# Mutating an antibody against a Streptomycetaceae recombinase domain

The target is a resolvase/invertase-type recombinase catalytic domain-containing protein from Streptomycetaceae.

Target sequence, possibly one domain of the protein: MRSAITYLCTDDKVSRPLMTGWCEQRAADENIPVTETVLDTDELLPLAERPGWKHAMALVESGDVVMVVTLDRTMLAAWRKDWDRLAASVAEHGAVLVTHRTPVPSIPPTDGAQQLPLVPAVPPVVELASTGAQR

Starting antibody Fv, numbered sequentially along each chain: VH: QVQLVESGGGLVQPGRSLRLSCAASGFTFGIYYMHWVRQVPGKGLEWVSGINFLGSKTVYADFVKGRFTIARDNAKNSLFLQMNSLRAEDTALYYCAKINFFLLEGDENNNVWGQGTTVTVSS VL: AIQMTQSPSSLSASVGDRVTITCRTSQTIVSIFNWYQQKPGKAPKLLIYDADLLQSGVPSRFSGSGYGTDFTLTISSLQPEDFATYFCQQTGRLRLAFGQGTKVEIK

Modelled complex:
């Protein structure tokens, strides 16, 4: 029922699996399955013209997706206020837009455990030994 | 202690080659984009080249394209700049820099620079 | 290539003055915008990142603003240690660009 997608906009085919892995881990940290990896390759296209982003938004608007995970703000927005506006748009459809570093949890608990405020994420961690033991 | 230490600079004749090295310590090197930036004393900063996490993408300023090659060895925490066909206008102090494209909130180790290594190209 | 034009190229000011430096970029593709201070013989020191965020350890008299193509660094009350050269810098994916610098000199 609750599912996530990952989104990247990059032409770097070699680094793409690493970036995707970081995004997938972020969804896994909330026990939300990733059902699709969405890719665009031309960061110069406006968002409205990106085939992958149009597809991602269609999934959000349909209610199929509760979380969109990207690597970093700059995959989707040059400026923080543009990101905030985009995140608000995604939230209007009942989903959350996050980066792989957004603190856990990003979605309010559904079973009434505790209401935790978001905290700043630790630095990126895929294969990063200095941040500690576990992923 | 986060550190970048450049080496390999020196005096060389025009047309010759030189290889700069940068040793990184105190951070996980392989998850950051890396750059070479140069500066003629008393002048501005001039970006030379950049390289992504795994070295699969490299980019160069127009004035050095075809002559310089950036490389990294993540197992050795090292960044390199191979400089071929050197010209007098390549004379500068060369910095190794960690200047992340991906903004890492709360990471004061972002935008780390070395002390630089001097390259002088003169006959 | 992203071109960055800093203004002024130099200025003379007194301790206590309000100093404003501007930077204009040729395009606003995906990027992060920073300001650096550099003193002779030293590597650049980050002051402001992501247009308006103050780097840790930098005095609050420094502030940044801007959006799109036009950015400003402000020193609200110039101190003796602030006489230096200031650079704007924009980061694309793998490409960087620097402004030509603004030298702030004692009047």
């Amino acid at each position: 029922m609750r599912s996530a997608i990952t989104y990247l906009c990059t032409d770097d085919k070699v680094s793409r699996p690493l970036m995707t892995g970081w995004c997938e881990q972020r969804a896994a940290d909330e026990n939300i399955p990733v059902t699709e990896t969405v890719l665009d390759t031309d960061e110069l296209l406006p968002l409205a013209e990106r085939p992958g982003w149009k597809h991602a938004m269609a999934l959000v608007e349909s209610g199929d997706v509760v979380m969109v995970v990207t690597l970093d703000r700059t995959m989707l927005a040059a400026w923080r206020k543009d990101w905030d506006r985009l995140a608000a748009s995604v939230a209007e459809h009942g989903a959350v837009l996050v980066t792989h570093r957004t603190p856990v949890p990003s979605i309010p608990p559904t079973d009434g455990a505790q209401q935790l405020p978001l905290v700043p994420a630790v630095p990126p961690v895929v294969e990063l030994a200095s941040t500690g033991a576990q992923r | 202690q986060v550190q970048l230490v450049e080496s390999g600079g020196g005096l060389v004749q025009p047309g010759r080659s030189l290889r700069l090295s940068c040793a990184a310590s105190g951070f996980t090197f392989g998850i950051y984009y890396m750059h070479w930036v140069r500066q003629v004393p008393g002048k501005g900063l001039e970006w030379v080249s950049g390289i992504n996490f795994l070295g699969s993408k490299t980019v160069y300023a127009d004035f050095v394209k075809g002559r310089f090659t950036i490389a990294r060895d993540n197992a050795k925490n090292s960044l390199f700049l191979q400089m071929n066909s050197l010209r007098a206008e390549d004379t500068a102090l060369y910095y190794c820099a960690k200047i992340n494209f991906f903004l890492l909130e709360g990471d004061e180790n972002n935008n780390v620079w070395g002390q630089g290594t001097t390259v002088t190209v003169s006959s | 290539a992203i071109q960055m034009t800093q203004s002024p190229s130099s200025l003379s000011a007194s301790v206590g003055d309000r100093v404003t430096i501007t930077c204009r970029t040729s395009q606003t593709i995906v990027s992060i915008f920073n300001w650096y201070q550099q003193k002779p013989g030293k590597a650049p020191k980050l002051l402001i990142y992501d247009a308006d965020l103050l780097q840790s350890g930098v005095p609050s008299r420094f502030s940044g603003s801007g959006y799109g193509t036009d950015f400003t660094l402000t020193i609200s009350s110039l101190q003796p240690e602030d006489f230096a050269t200031y650079f704007c810098q924009q980061t694309g994916r793998l490409r960087l660009a620097f402004g030509q610098g603004t030298k702030v000199e004692i009047k």

Nothing here was measured: the structures and all effects on binding are a model's predictions.

## The heavy-chain loops and the light-chain contacts

Heavy-chain T28G, S56R and L104I together are predicted to weaken binding greatly. In the parent, here the starting design, Thr28 rests against target Leu128, and Ser56 hydrogen-bonds to target Asp12 beside Val14. Leu104 has no lasting contact. Glycine removes a side chain and arginine may crowd the serine's site, but the model cannot place this mutant reliably, so the cause stays open.

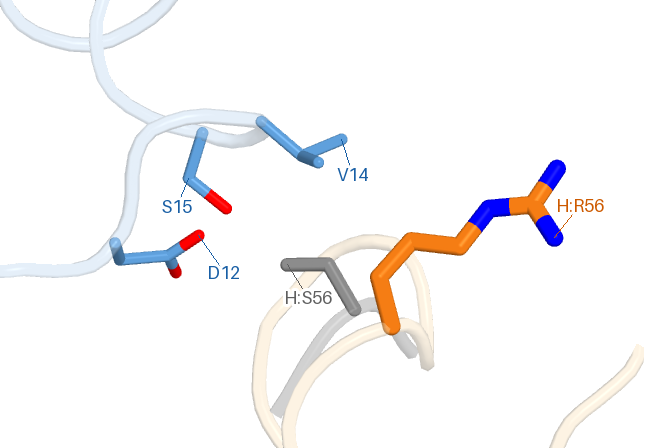
Heavy-chain S56R on the parent's pose near target Asp12, Val14 and Ser15, with the old side chain gray, the new one orange and target residues blue. Dashes in these pictures mark polar contacts in a single prediction; some don't hold up in repeat predictions, and the text doesn't count them.

Heavy-chain E105K with light-chain V30P and R93N comes out ahead in the prediction and becomes the parent. Glu105 only grazed target Arg101, whereas Lys105 forms a salt bridge with target Asp29. Pro30 keeps valine's contact with target Thr74 and adds Ala78. Asn93 trades arginine's contacts with the target's Cys9 backbone and Met75 for a hydrogen bond to Glu43. The antibody also repositions, bringing heavy-chain residues 102, 103 and 104 to target Met19, Arg101 and His100, respectively. No single mutation can claim the gain.

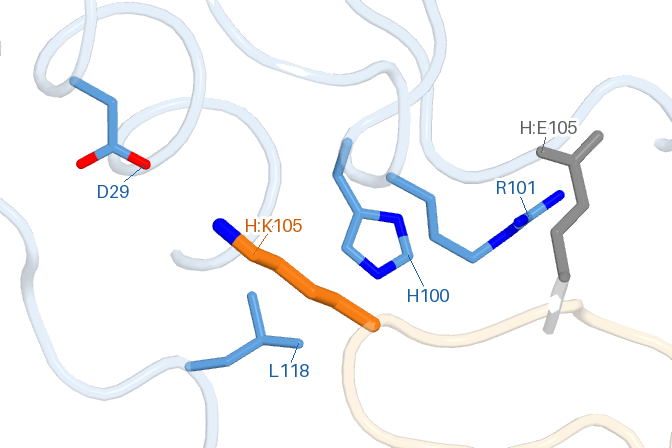
Heavy-chain E105K near target Asp29, His100 and Arg101, with the old binder laid onto the new pose.

Combining heavy-chain L54G with the light-chain reversions P30V and N93R is expected to hurt. Leu54 lay against target Val14 and Val126, while glycine only skims Val14 and Ser15. Val30 touches the same residues as proline, and Arg93 regains the target's Cys9 backbone but no longer hydrogen-bonds to Glu43. Lost hydrophobic contact at 54 is a plausible cost, though the reversions may contribute.

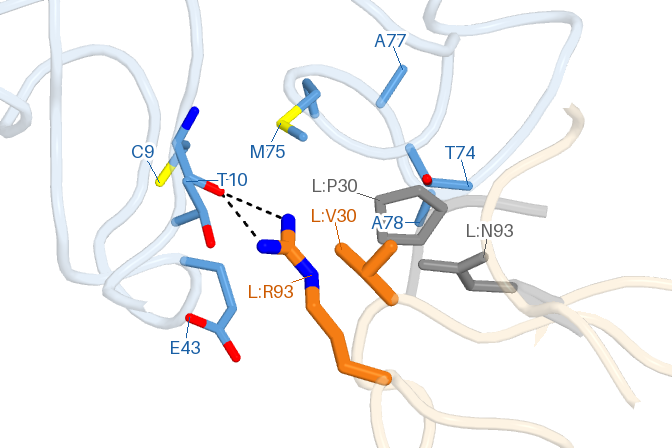
Light-chain P30V and N93R, with target Cys9, Glu43, Thr74 and Ala78.

## CDR-H3 and CDR-H2

On its own, heavy-chain F102W makes the antibody less likely to bind, by the model. Phe102 nestles among target Met19, Leu71, Asp72 and Met75, but tryptophan reaches neither methionine. As the antibody shifts, heavy-chain Leu103 loses its backbone hydrogen bond to target Arg101, and Leu104 leaves His100. The larger ring probably fits this spot poorly and displaces its neighbors.

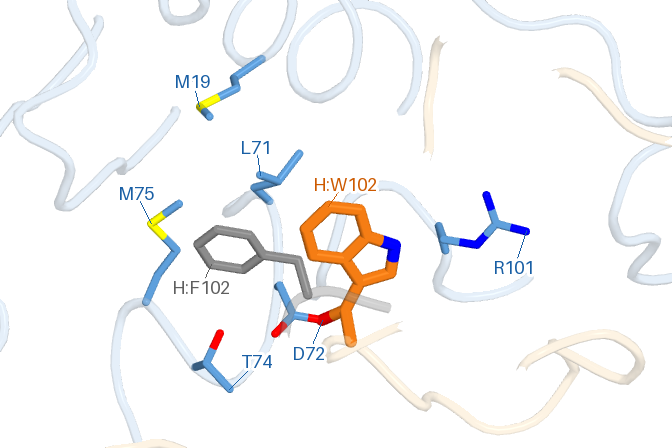
Heavy-chain F102W among target Met19, Leu71, Asp72 and Met75.

Heavy-chain L54M leaves predicted binding about the same, and the parent stays. Methionine keeps leucine's contact with target Val14 and exchanges Val126 for Ser15 and Val125. Either medium-sized hydrophobic side chain seems able to cover this patch.

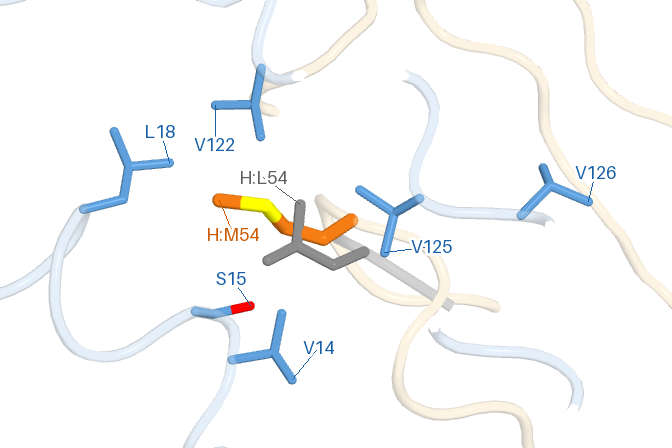
Heavy-chain L54M beside target Val14, Ser15, Val125 and Val126.

Heavy-chain L103F is predicted to strengthen binding and is carried forward. Like leucine, phenylalanine leans on target Arg101 and hydrogen-bonds to it through the backbone, but its backbone now also bonds to target Asp72. A flat ring can lie well against arginine and may settle the loop. The gain comes even though heavy-chain Phe53 parts from target Trp22, and Leu104 from His100.

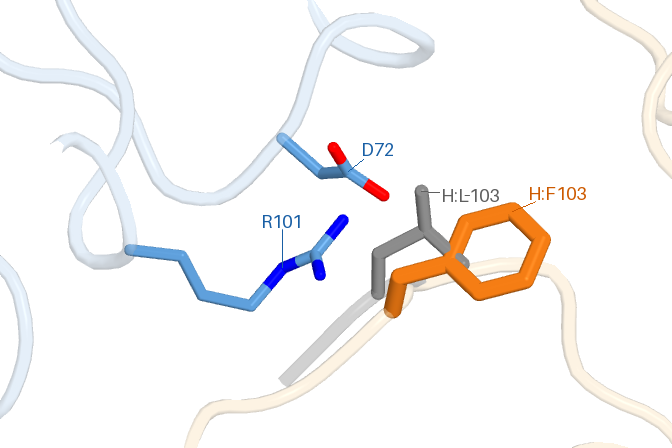
Heavy-chain L103F with target Asp72 and Arg101, the old binder overlaid on the new pose.

With heavy-chain I31P, K57R and F103Y, the mutant falls far behind in the prediction. Pro31 retains isoleucine's contact with target Trp22 and adds Leu116. Arg57 preserves lysine's salt bridge to target Asp11 and adds a hydrogen bond to that residue's backbone. Tyr103, however, loses the backbone bond to target Arg101, and heavy-chain Phe102 leaves target Met19. A disturbed CDR-H3 may outweigh the new contacts, though tyrosine is not tested alone.

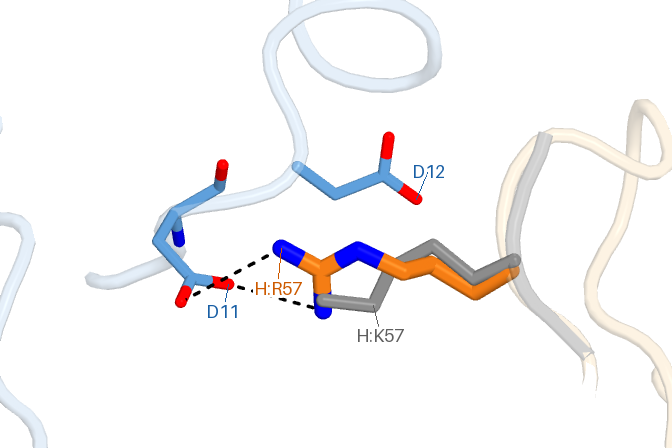
Heavy-chain K57R beside target Asp11 and Asp12, the old binder overlaid on the new pose.

Heavy-chain F103Y and K105Q, together with light-chain Q27L, are expected to hurt badly. Tyr103 still touches target Arg101, but the backbone bonds to it and to Asp72 are gone. Lys105, which in this parent bonds through its backbone to target His100, gives way to a glutamine that only brushes Arg101. Light-chain residue 27 has no regular contact either way, so the loosened CDR-H3 is the likelier cause.

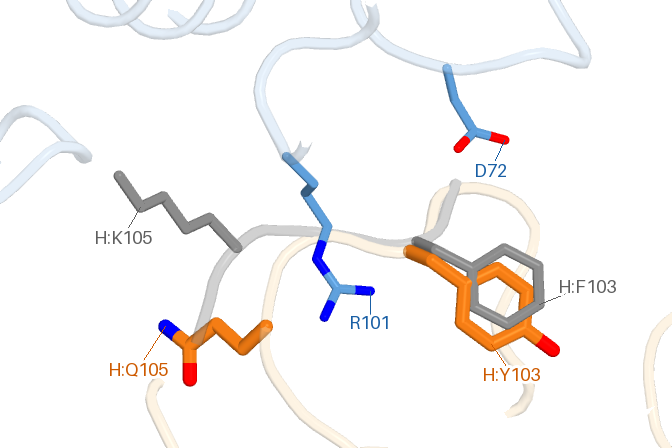
Heavy-chain F103Y and K105Q near target Asp72 and Arg101, the old binder overlaid on the new pose.

Heavy-chain K105H alone leaves the antibody far less likely to bind, by the model. The backbone hydrogen bond to target His100 disappears, and histidine makes only glancing contact with His100 and Arg101. Since every amino acid offers a backbone, lysine's length or charge presumably helps hold the loop where that bond can form.

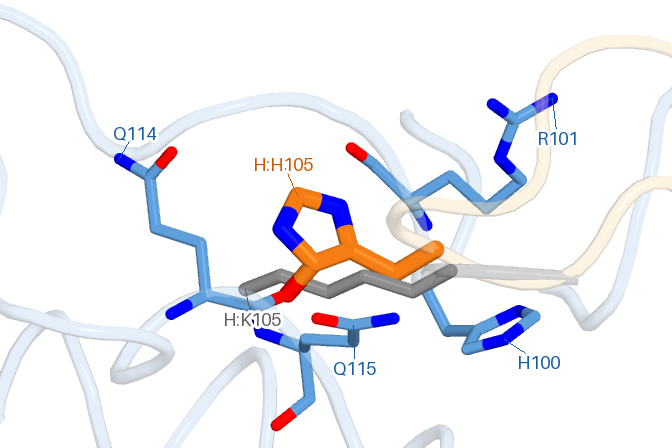
Heavy-chain K105H near target His100 and Arg101, the old binder overlaid on the new pose.

Pairing heavy-chain K105E with E108Y is predicted to weaken binding. Glu105, like glutamine and histidine, misses the bond to target His100. Tyr108 hydrogen-bonds to target Asp72 and rests against Arg73, where glutamate had no stable contact, while light-chain Pro30 slips off target Ala78. Whatever tyrosine adds appears too little to offset the loss of lysine.

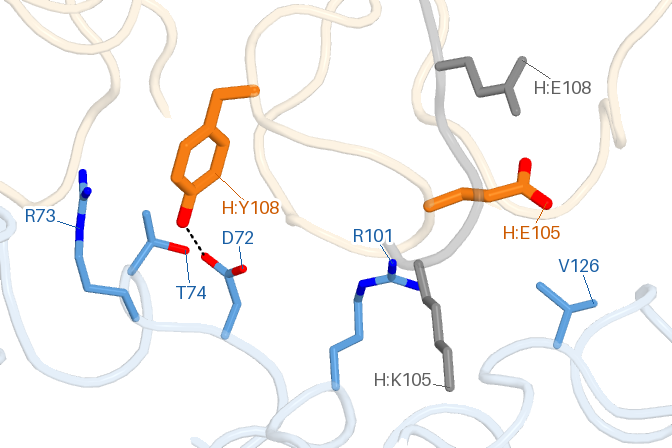
Heavy-chain K105E and E108Y with target Asp72, Arg73 and Arg101, the old binder overlaid on the new pose.

Heavy-chain S56H, L104I and E108Y come out about level with the parent in the prediction and are not kept. His56 reproduces serine's contacts with target Asp12 and Val14. Ile104 stays against target Trp22 but gives up leucine's contact with Leu71. Tyr108 this time finds no lasting partner, so its earlier contacts seem to depend on the surrounding loop.

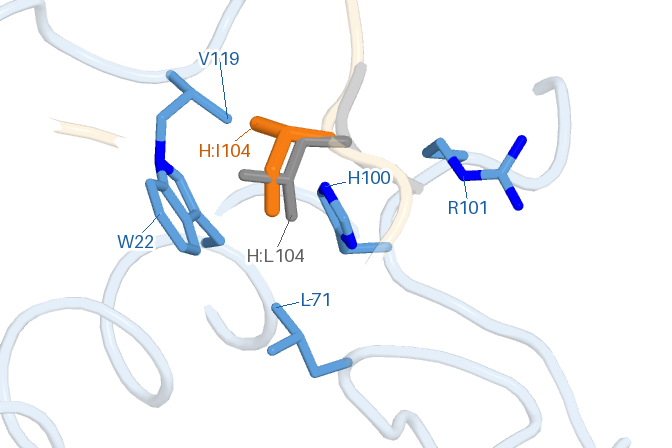
Heavy-chain L104I near target Trp22 and Leu71, the old binder overlaid on the new pose.

## Around target Trp22 and Trp79

A mutant carrying heavy-chain L104E and light-chain S31W and L53Y comes out far behind in the prediction. Glu104 makes a salt bridge with target Arg101 but abandons leucine's hydrophobic partners, Trp22 and Leu71. Light-chain Trp31 loses serine's backbone bond to target Arg73 and scarcely meets Ala78 and Trp79. Tyr53 keeps leucine's contact with target Arg80 and adds a hydrogen bond. Meanwhile, heavy-chain Phe101 leaves target Thr74, and Phe102 leaves Met19 and Met75. The new polar contacts apparently cannot repay so much lost packing.

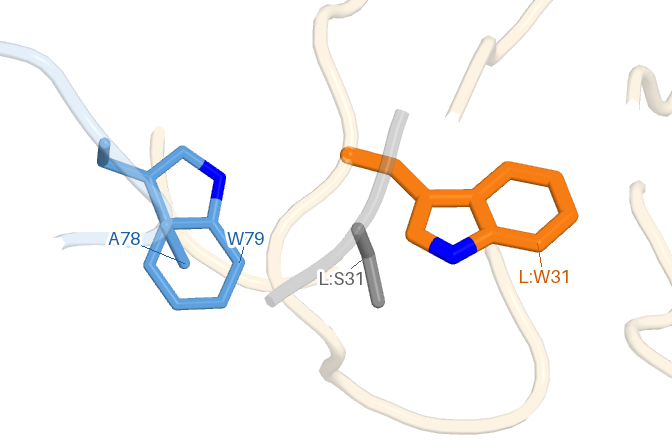
Light-chain S31W beside target Ala78 and Trp79.

Heavy-chain I31V, L54M and D107K together are expected to hurt. Val31 still meets target Trp22, Met54 adds target Ser15 to the Val14 contact, and residue 107 has no consistent partner before or after. These contacts do not explain the result, although heavy-chain Lys105 loses its backbone bond to target His100 as the antibody moves.

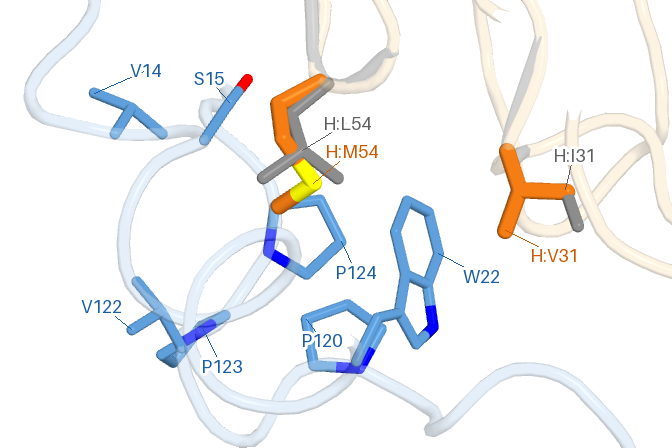
Heavy-chain L54M and I31V with target Val14, Ser15 and Trp22, the old binder overlaid on the new pose.

Heavy-chain G106W with light-chain A51V is more likely to bind, by the model, and becomes the parent. Gly106 hardly reached target Thr131, whereas tryptophan lies against target Trp22, His100, Val122 and Pro123. Val51 meets target Trp79, which alanine did not reliably touch. Light-chain Phe33 also joins Trp79, and heavy-chain Ile31 and Leu104 gain target Pro123 and His100, respectively, though Phe102 leaves Met19. Both mutations plausibly fill unused hydrophobic space, and their shares cannot be separated.

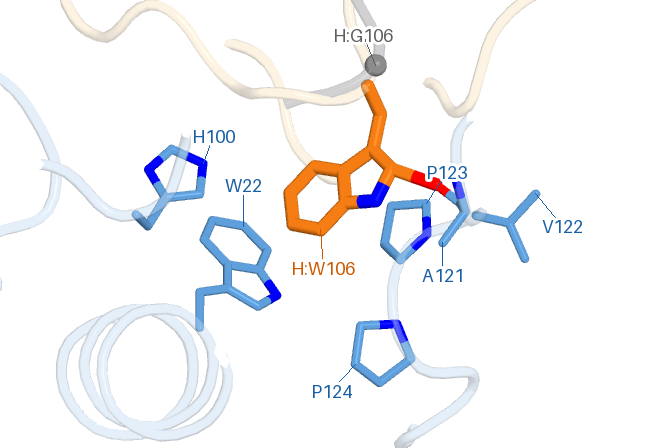
Heavy-chain G106W among target Trp22, His100, Val122 and Pro123, the old binder overlaid on the new pose.

Light-chain I29F makes little difference to predicted binding, so the parent is retained. Phenylalanine touches target Leu44 just as isoleucine does, and light-chain Tyr67 picks up a hydrogen bond to target Arg85. The extra bulk seems tolerated but unrewarded.

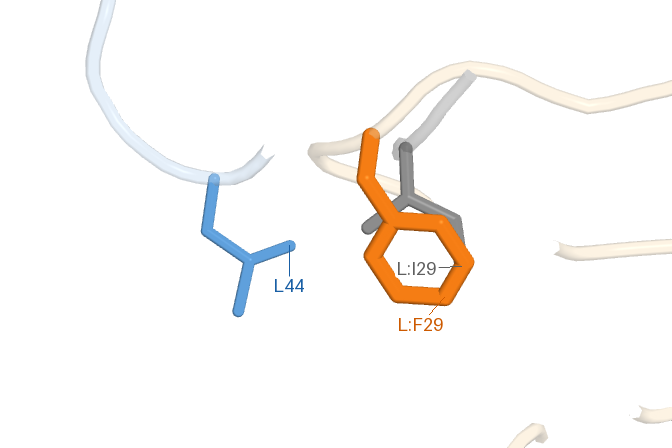
Light-chain I29F beside target Leu44.

## The interface as a whole

The best design carries heavy-chain L103F, E105K and G106W and light-chain V30P, A51V and R93N. It comes out far ahead of the start in the prediction, with a confidently modelled interface.

Final sequence: VH: QVQLVESGGGLVQPGRSLRLSCAASGFTFGIYYMHWVRQVPGKGLEWVSGINFLGSKTVYADFVKGRFTIARDNAKNSLFLQMNSLRAEDTALYYCAKINFFFLKWDENNNVWGQGTTVTVSS VL: AIQMTQSPSSLSASVGDRVTITCRTSQTIPSIFNWYQQKPGKAPKLLIYDVDLLQSGVPSRFSGSGYGTDFTLTISSLQPEDFATYFCQQTGNLRLAFGQGTKVEIK

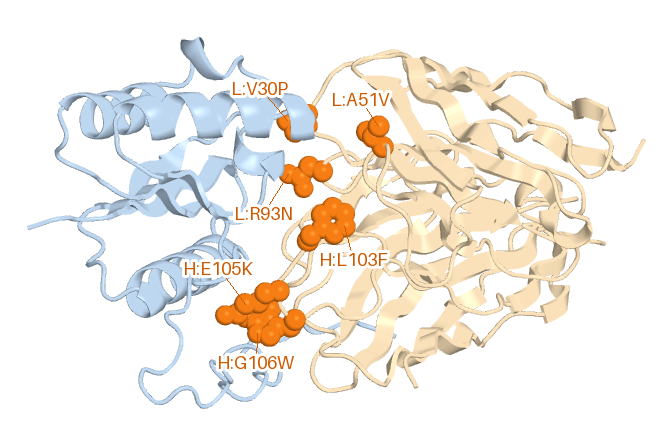
The whole final complex, with the target pale blue, the binder pale orange and side chains that differ from the start as orange spheres.

The predictions favor a heavy-chain CDR-H3 that combines hydrophobic packing with backbone hydrogen bonds. Phe101 sits on target Thr74, Phe102 against Leu71 and Met75, and Phe103 along Asp72 and Arg101. Lysine at 105 supports the bond to target His100, while an aliphatic residue at 104 and tryptophan at 106 cover target Trp22. In CDR-H2, the model accepts leucine or methionine at 54 against target Val14, serine or histidine at 56 bonding to Asp12, and Lys57 paired with Asp11.

On the light chain, the favored design surrounds target Trp79 with Phe33, Val51 and the framework residues Tyr67 and Phe71. Asp50 and Asp52 answer the positive charge of target Arg80, with Asp50 also reaching Arg73. Pro30 rests on target Thr74, Ser31 bonds through its backbone to Arg73, and Asn93 bonds to Glu43.

The clearest changes to avoid, by the model, are tryptophan at heavy-chain 102 and histidine at 105. Evidence from combined mutations also counts against heavy-chain Gly54, Arg56, Tyr103, Glu104, Gln105 and Glu105, and light-chain Trp31. Above all, the predictions favor keeping CDR-H3 seated against the target over adding a salt bridge or hydrogen bond at its expense.